Student: The target is the addiction module toxin RelE, from Actinomycetes: MVTRKLKPAKVLQLARKAAREHGASIEEDPARGKGSHRLFHVRDRETGDHLASFTLTGHQRELSWMVLRSIETQLASIFGEKWMEEK

The starting nanobody, numbered sequentially like the target, is: EVQLVESGGGLVQAGDSLRLSCTASGRIPSFYFRAWFRQAPGKEREFVSVILLANGATDYADSVRGRFSISADSAKNTVYLQMNSLKPEDTAVYYCAVFDPADVGGEFTAKAAQHWGQGTQVTVSS

Co-folded model of the target and the binder:
Amino acid sequence: MVTRKLKPAKVLQLARKAAREHGASIEEDPARGKGSHRLFHVRDRETGDHLASFTLTGHQRELSWMVLRSIETQLASIFGEKWMEEK
Amino acid sequence: EVQLVESGGGLVQAGDSLRLSCTASGRIPSFYFRAWFRQAPGKEREFVSVILLANGATDYADSVRGRFSISADSAKNTVYLQMNSLKPEDTAVYYCAVFDPADVGGEFTAKAAQHWGQGTQVTVSS
């Protein structure tokens, strides 16, 4: 009902859970990360094909609602709508 | 290189409406944010509104919620700010801005914006 603000670590945790449920894996790309920005790739576990990428800030603070909606939308084609909602 | 151009400002009376436009001259990813800020004389730039083009999500500062509406026309690479029920305290230079989501933490701050327009003046007389 009410969408909670989440920290980057929790977003990553939810993304890894969604990836497992959809036959995908998530790997960090440290070579292309920049400063506090961390780049992640979503890949098909069987083929290794790149499915998507997304970026998280390295800061520990809760992310704004708008940032969470952006990440949720970026990965929805793989993880389904509202994959960031627990349950 | 992205350039942003605001237009639509002017002098109006309290209670009037005004629509601002912000056209971009380059590619902005749909998951980036397009935002409006404003700066009144003697004050810092403050957040007004934001839209995420990828899914149409929006947010507003409390001082304008219910009176202002942000929208977009992706074909024209333009975002709009419809300002209704204008008050003298809305007098400011209005700026549009672009944000990379990775640069935004818990709130939208002027320092995190990647690009700014030159601004358009809105003056609301009592």

Tutor: All structures and binding changes here come from computational prediction, with nothing measured at the bench.

Student: In the binder's CDR1, F31 lies against target Q74 and hydrogen-bonds through its backbone to S70, which CDR3's P101 also touches. Would F31→N with P101→A be an upgrade?

Tutor: No, a predicted downgrade, so the starting design remains the parent. No reliable binding arrangement emerges. Losing the aromatic ring or proline's rigidity could be responsible.

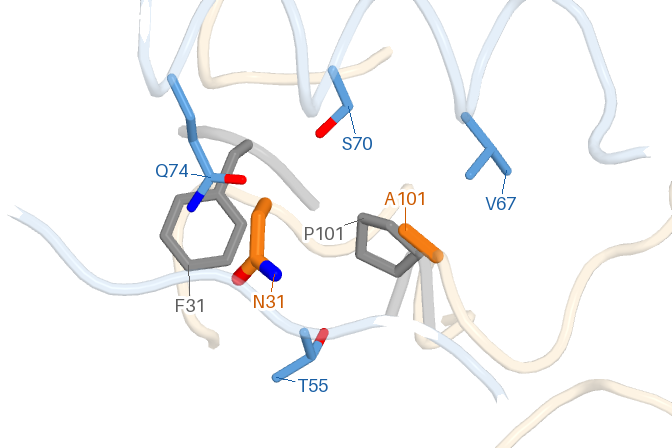
F31→N and P101→A near target V67, S70 and Q74, with old side chains gray, new ones orange and target residues blue. The close-ups each come from a single predicted structure, whose polar contacts are dashed; a bond that most other predictions lack is treated as absent in the text.

Student: A57, in CDR2, rests on target M66. Does A57→L with P101→M make the binder stick better?

Tutor: No, predicted binding worsens, again with uncertain placement. Both setbacks remove P101, hinting that its ring helps shape CDR3.

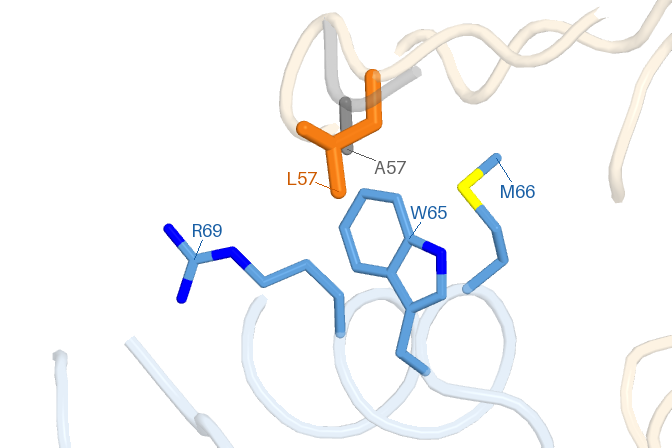
A57→L near target W65, M66 and R69.

Student: CDR2's N55 hydrogen-bonds to target T73. Would N55→D, together with F31→N, give a stronger or weaker binder?

Tutor: Stronger, as predicted, and this becomes the parent. D55 keeps that bond and gains a salt bridge to target R69, while N31 retains the backbone bond to S70 but leaves Q74. Pairing opposite charges plausibly helps, though neither substitution is tested alone.

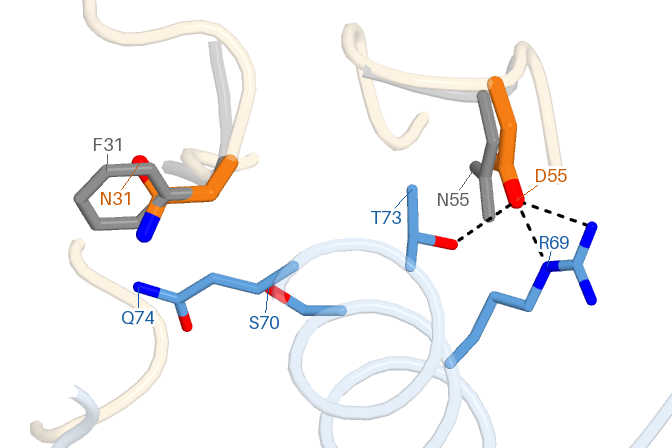
N55→D and F31→N beside target R69, S70, T73 and Q74.

Student: G106, in CDR3, only grazes target K5, E62, L63 and S64. Suppose it becomes G106→T: an upgrade?

Tutor: Yes, a predicted upgrade, and it carries forward. T106 makes a backbone-to-backbone hydrogen bond with target E62, plus another bond to that residue's backbone. Threonine is less flexible than glycine and may settle CDR3 against this target loop.

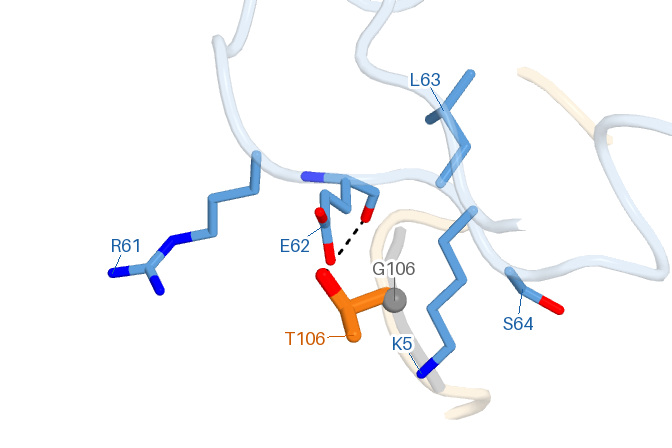
G106→T beside the target's R61 to S64 loop.

Student: CDR1's F33 covers target M66, V67 and S70, and F108 in CDR3 also meets M66. Do F33→I and F108→W improve binding?

Tutor: No, predicted binding is far worse, and the model cannot place the binder confidently. Both remain hydrophobic, so the trouble may be their shape around M66.

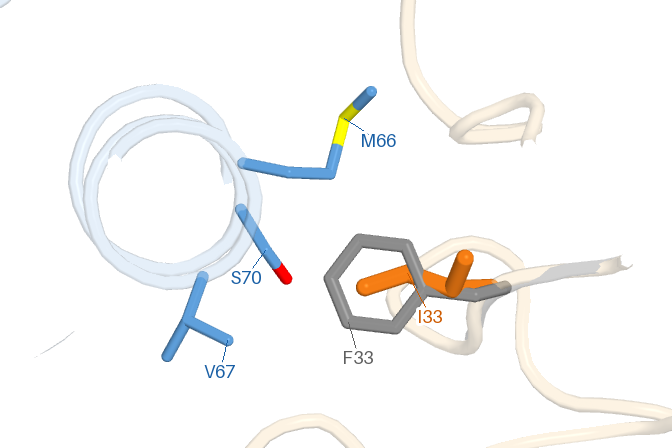
F33→I near target M66, V67 and S70.

Student: CDR2's D59 hydrogen-bonds to target W65 and touches M66, while CDR3's A102 sits against target H37 and T55. Stronger or weaker with D59→F and A102→S?

Tutor: Much weaker, the model predicts. S102 adds hydrogen bonds to H37, and F59 contacts W65 and M66 but cannot keep the W65 bond. That loss, or the ring's bulk, may outweigh the gains.

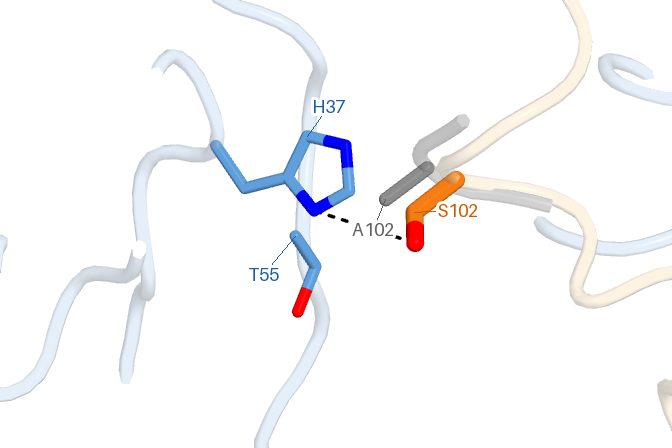
A102→S beside target H37 and T55.

Student: I51, in CDR2, just brushes target M66, and the binder's D55 bonds to R69 and T73. Would I51→H with D55→I be an upgrade?

Tutor: No, a computed downgrade. H51 stays peripheral. I55 still touches R69 and T73 but forms neither salt bridge nor hydrogen bond, which supports a role for the negative charge.

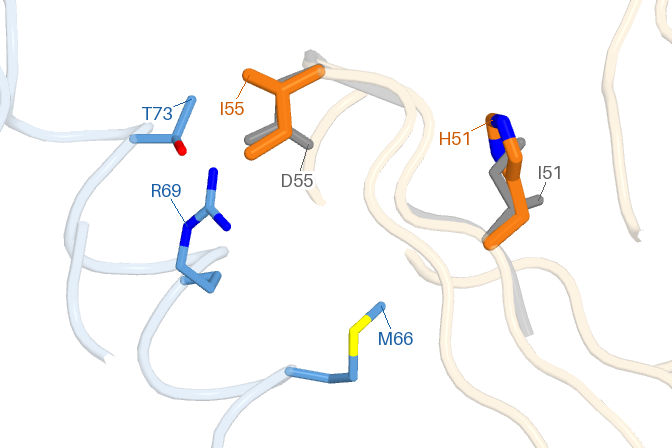
D55→I and I51→H with target M66, R69 and T73.

Student: CDR2's L52 leans on target R69 and S70. Does L52→I alone help it stick?

Tutor: No, it makes predicted binding far worse. I52 keeps both contacts and adds M66, so the contacts don't explain it. Isoleucine branches closer to the backbone, which may fit poorly against this helix.

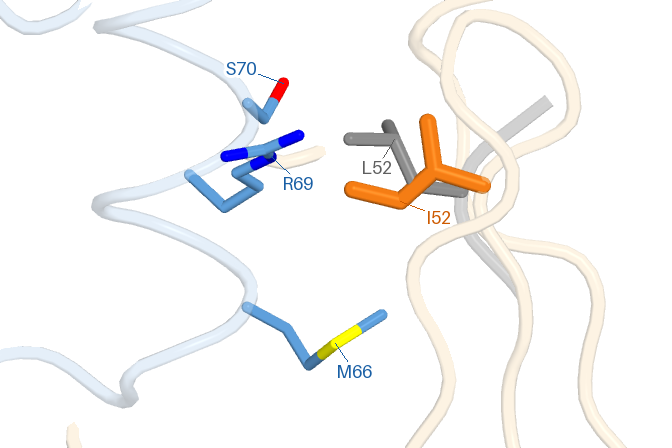
L52→I beside target M66, R69 and S70.

Student: F33 spans target M66, V67 and S70, and A57 now touches W65 and M66. Would you call F33→L with A57→S stronger or weaker?

Tutor: Stronger in the prediction, making this the parent. L33 touches only M66, S57 keeps alanine's partners, and D55 loses its bond to target T73. The contacts offer no clear reason for the gain.

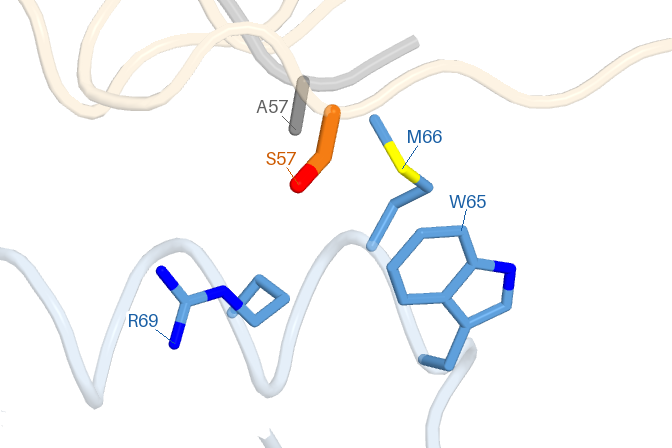
A57→S beside target W65, M66 and R69.

Student: S57 rests on target W65 and M66, and CDR3's D103 hydrogen-bonds to target H37. Are S57→G and D103→F an upgrade?

Tutor: No, a large predicted downgrade. G57 scarcely reaches M66 and R69, and F103 meets H37 without bonding. Either the missing side chain or the missing bond could be costly.

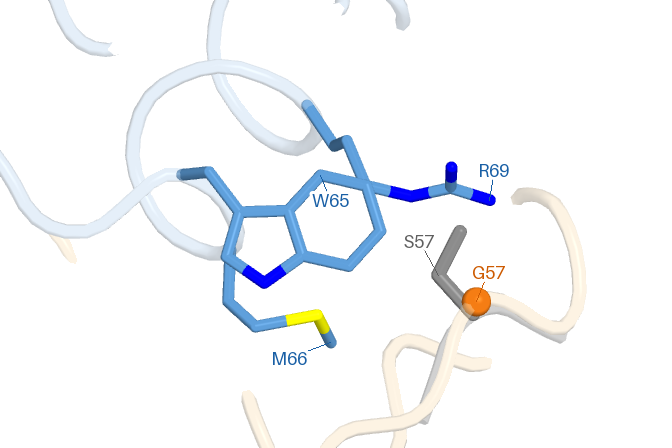
S57→G near target W65, M66 and R69.

Student: CDR3's G105 pairs its backbone with that of target S64, and F108 touches M66. Does binding improve with G105→K and F108→W?

Tutor: No, it is expected to be far worse. W108 still meets M66, but K105 trades the S64 bond for contact with target H59. T106 also loses a bond to E62, and binder D59 leaves M66. The added bulk may displace CDR3.

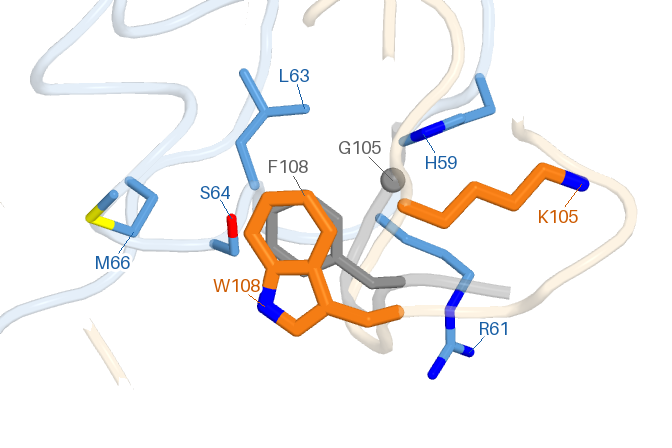
G105→K and F108→W near target H59, S64 and M66.

Student: N31 bonds through its backbone to target S70, and S57 meets W65 and M66. Stronger or weaker with N31→T and S57→L?

Tutor: Predicted to be much weaker, with no dependable placement. Both variants carrying L57 fare badly, suggesting limited room there, although each has a second substitution.

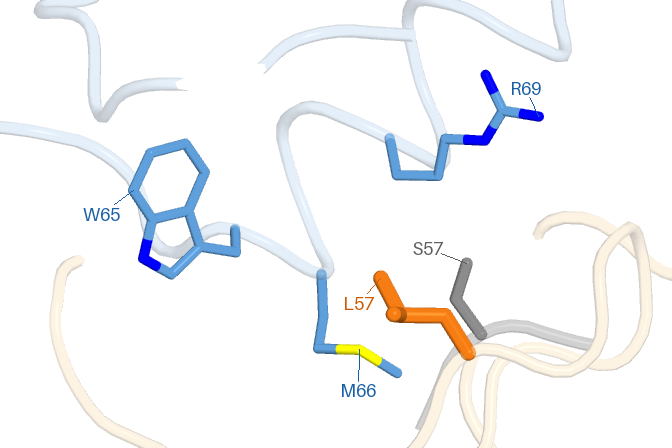
S57→L near target W65, M66 and R69.

Student: L33 contacts target M66, and G105 bonds to S64. Suppose we swap in L33→P and G105→S: an upgrade?

Tutor: No, a steep downgrade in the model, although both interactions survive. Binder L52 gains target M66 and A54 gains T73, while D59 loses M66. Proline may distort the backbone, or position 105 may need glycine's flexibility.

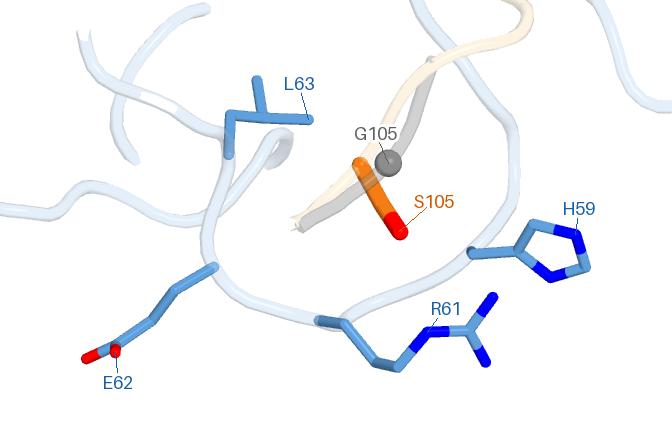
G105→S near target H59, R61, E62 and L63.

Student: L33 and S57 both touch target M66, and S57 also meets W65. Do L33→I and S57→T make it stick better?

Tutor: No, predicted binding falls sharply. Both keep their partners, but binder D59 again loses M66. Each new side chain branches beside the backbone, which may upset the fit around that methionine.

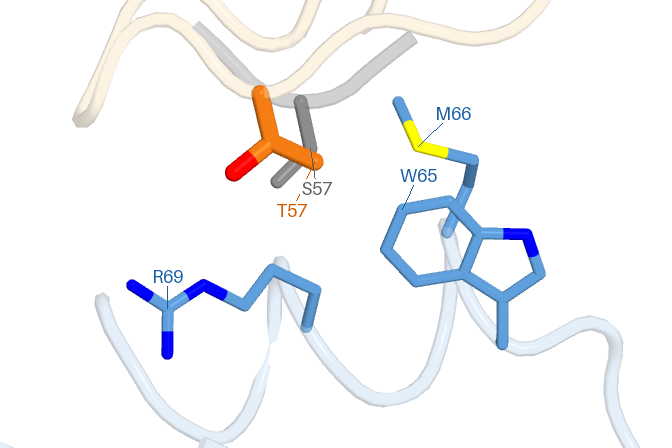
S57→T beside target W65, M66 and R69.

Student: I51 hardly reaches target M66, while P101 lies against V67 and S70. Would I51→R with P101→G be stronger or weaker?

Tutor: Far weaker, by prediction, and no convincing complex forms. Every P101 replacement so far shares this uncertainty, consistent with proline bracing the loop, though the new charge could also hurt.

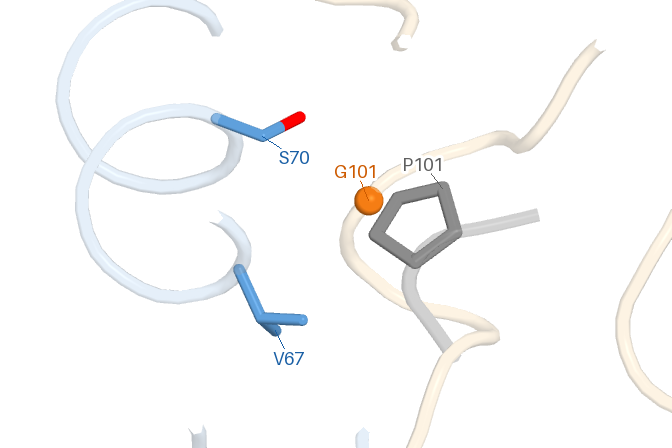
P101→G near target V67 and S70.

Student: With I51 just skimming target M66, and A102 against target H37 and T55, would I51→W plus A102→T be an upgrade?

Tutor: Yes, a predicted upgrade, and the new parent. W51 remains marginal, while T102 hydrogen-bonds to target T55 and extends its contacts to L56 and T57. Threonine's hydroxyl and methyl seem suited to this strand, though W51 may contribute indirectly.

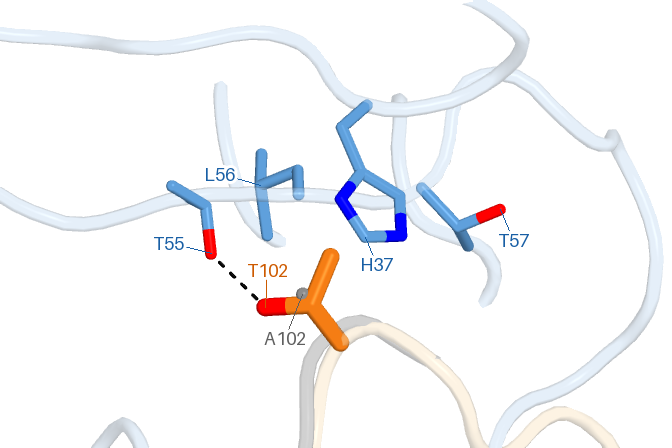
A102→T beside target H37, T55, L56 and T57.

Student: L33 sits on target M66, and L52 on R69 and S70. Do L33→G and L52→M improve binding?

Tutor: No, predicted binding is much worse, and the binder's position is unresolved. Glycine may leave a gap beside M66, and flexible methionine may fit less snugly than leucine.

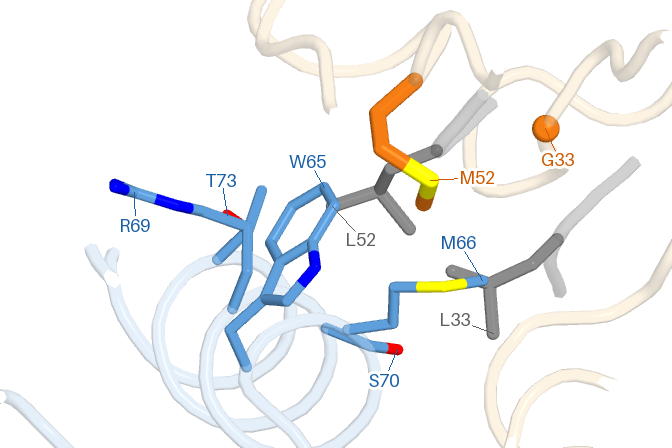
L52→M and L33→G near target M66, R69 and S70.

Student: Which design comes out best overall?

Tutor: The one combining F31→N, F33→L, I51→W, N55→D, A57→S, A102→T and G106→T. It is predicted to bind far better than the start, with moderate confidence in the interface: EVQLVESGGGLVQAGDSLRLSCTASGRIPSNYLRAWFRQAPGKEREFVSVWLLADGSTDYADSVRGRFSISADSAKNTVYLQMNSLKPEDTAVYYCAVFDPTDVGTEFTAKAAQHWGQGTQVTVSS

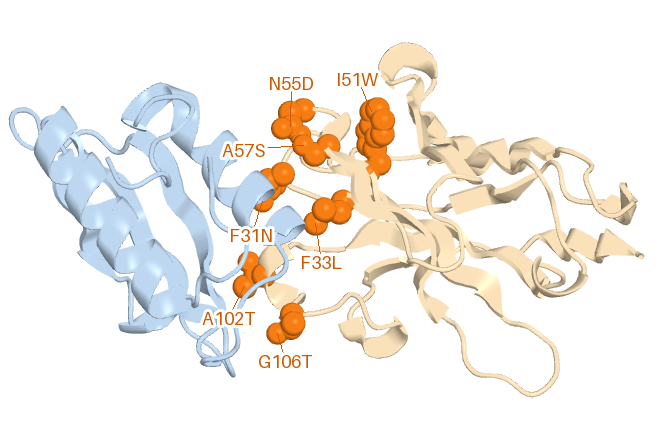
The final complex, with the target pale blue, the binder pale orange and side chains that differ from the start as orange spheres.

Student: What does this target want from a binder?

Tutor: The predictions favor surrounding the target's helical M66 with the binder's hydrophobic L33, V50 and F108, alongside a small S57 and a D59 that bonds to W65. Along that helix, they favor leucine at 52, aspartate at 55 opposite target R69, N31's backbone bond to S70, and P101 and V104 against V67.

In CDR3, they favor threonine at 102 against the target's strand, D103 bonding to H37, and G105 and T106 pairing with the backbone of target S64 and E62.

They disfavor isoleucine at 52. With less certainty, since these substitutions come in pairs, they also disfavor replacing P101 or G105, removing the aspartates at 55, 59 or 103, going beyond serine in size at 57, and using isoleucine, proline or glycine at 33 or tryptophan at 108.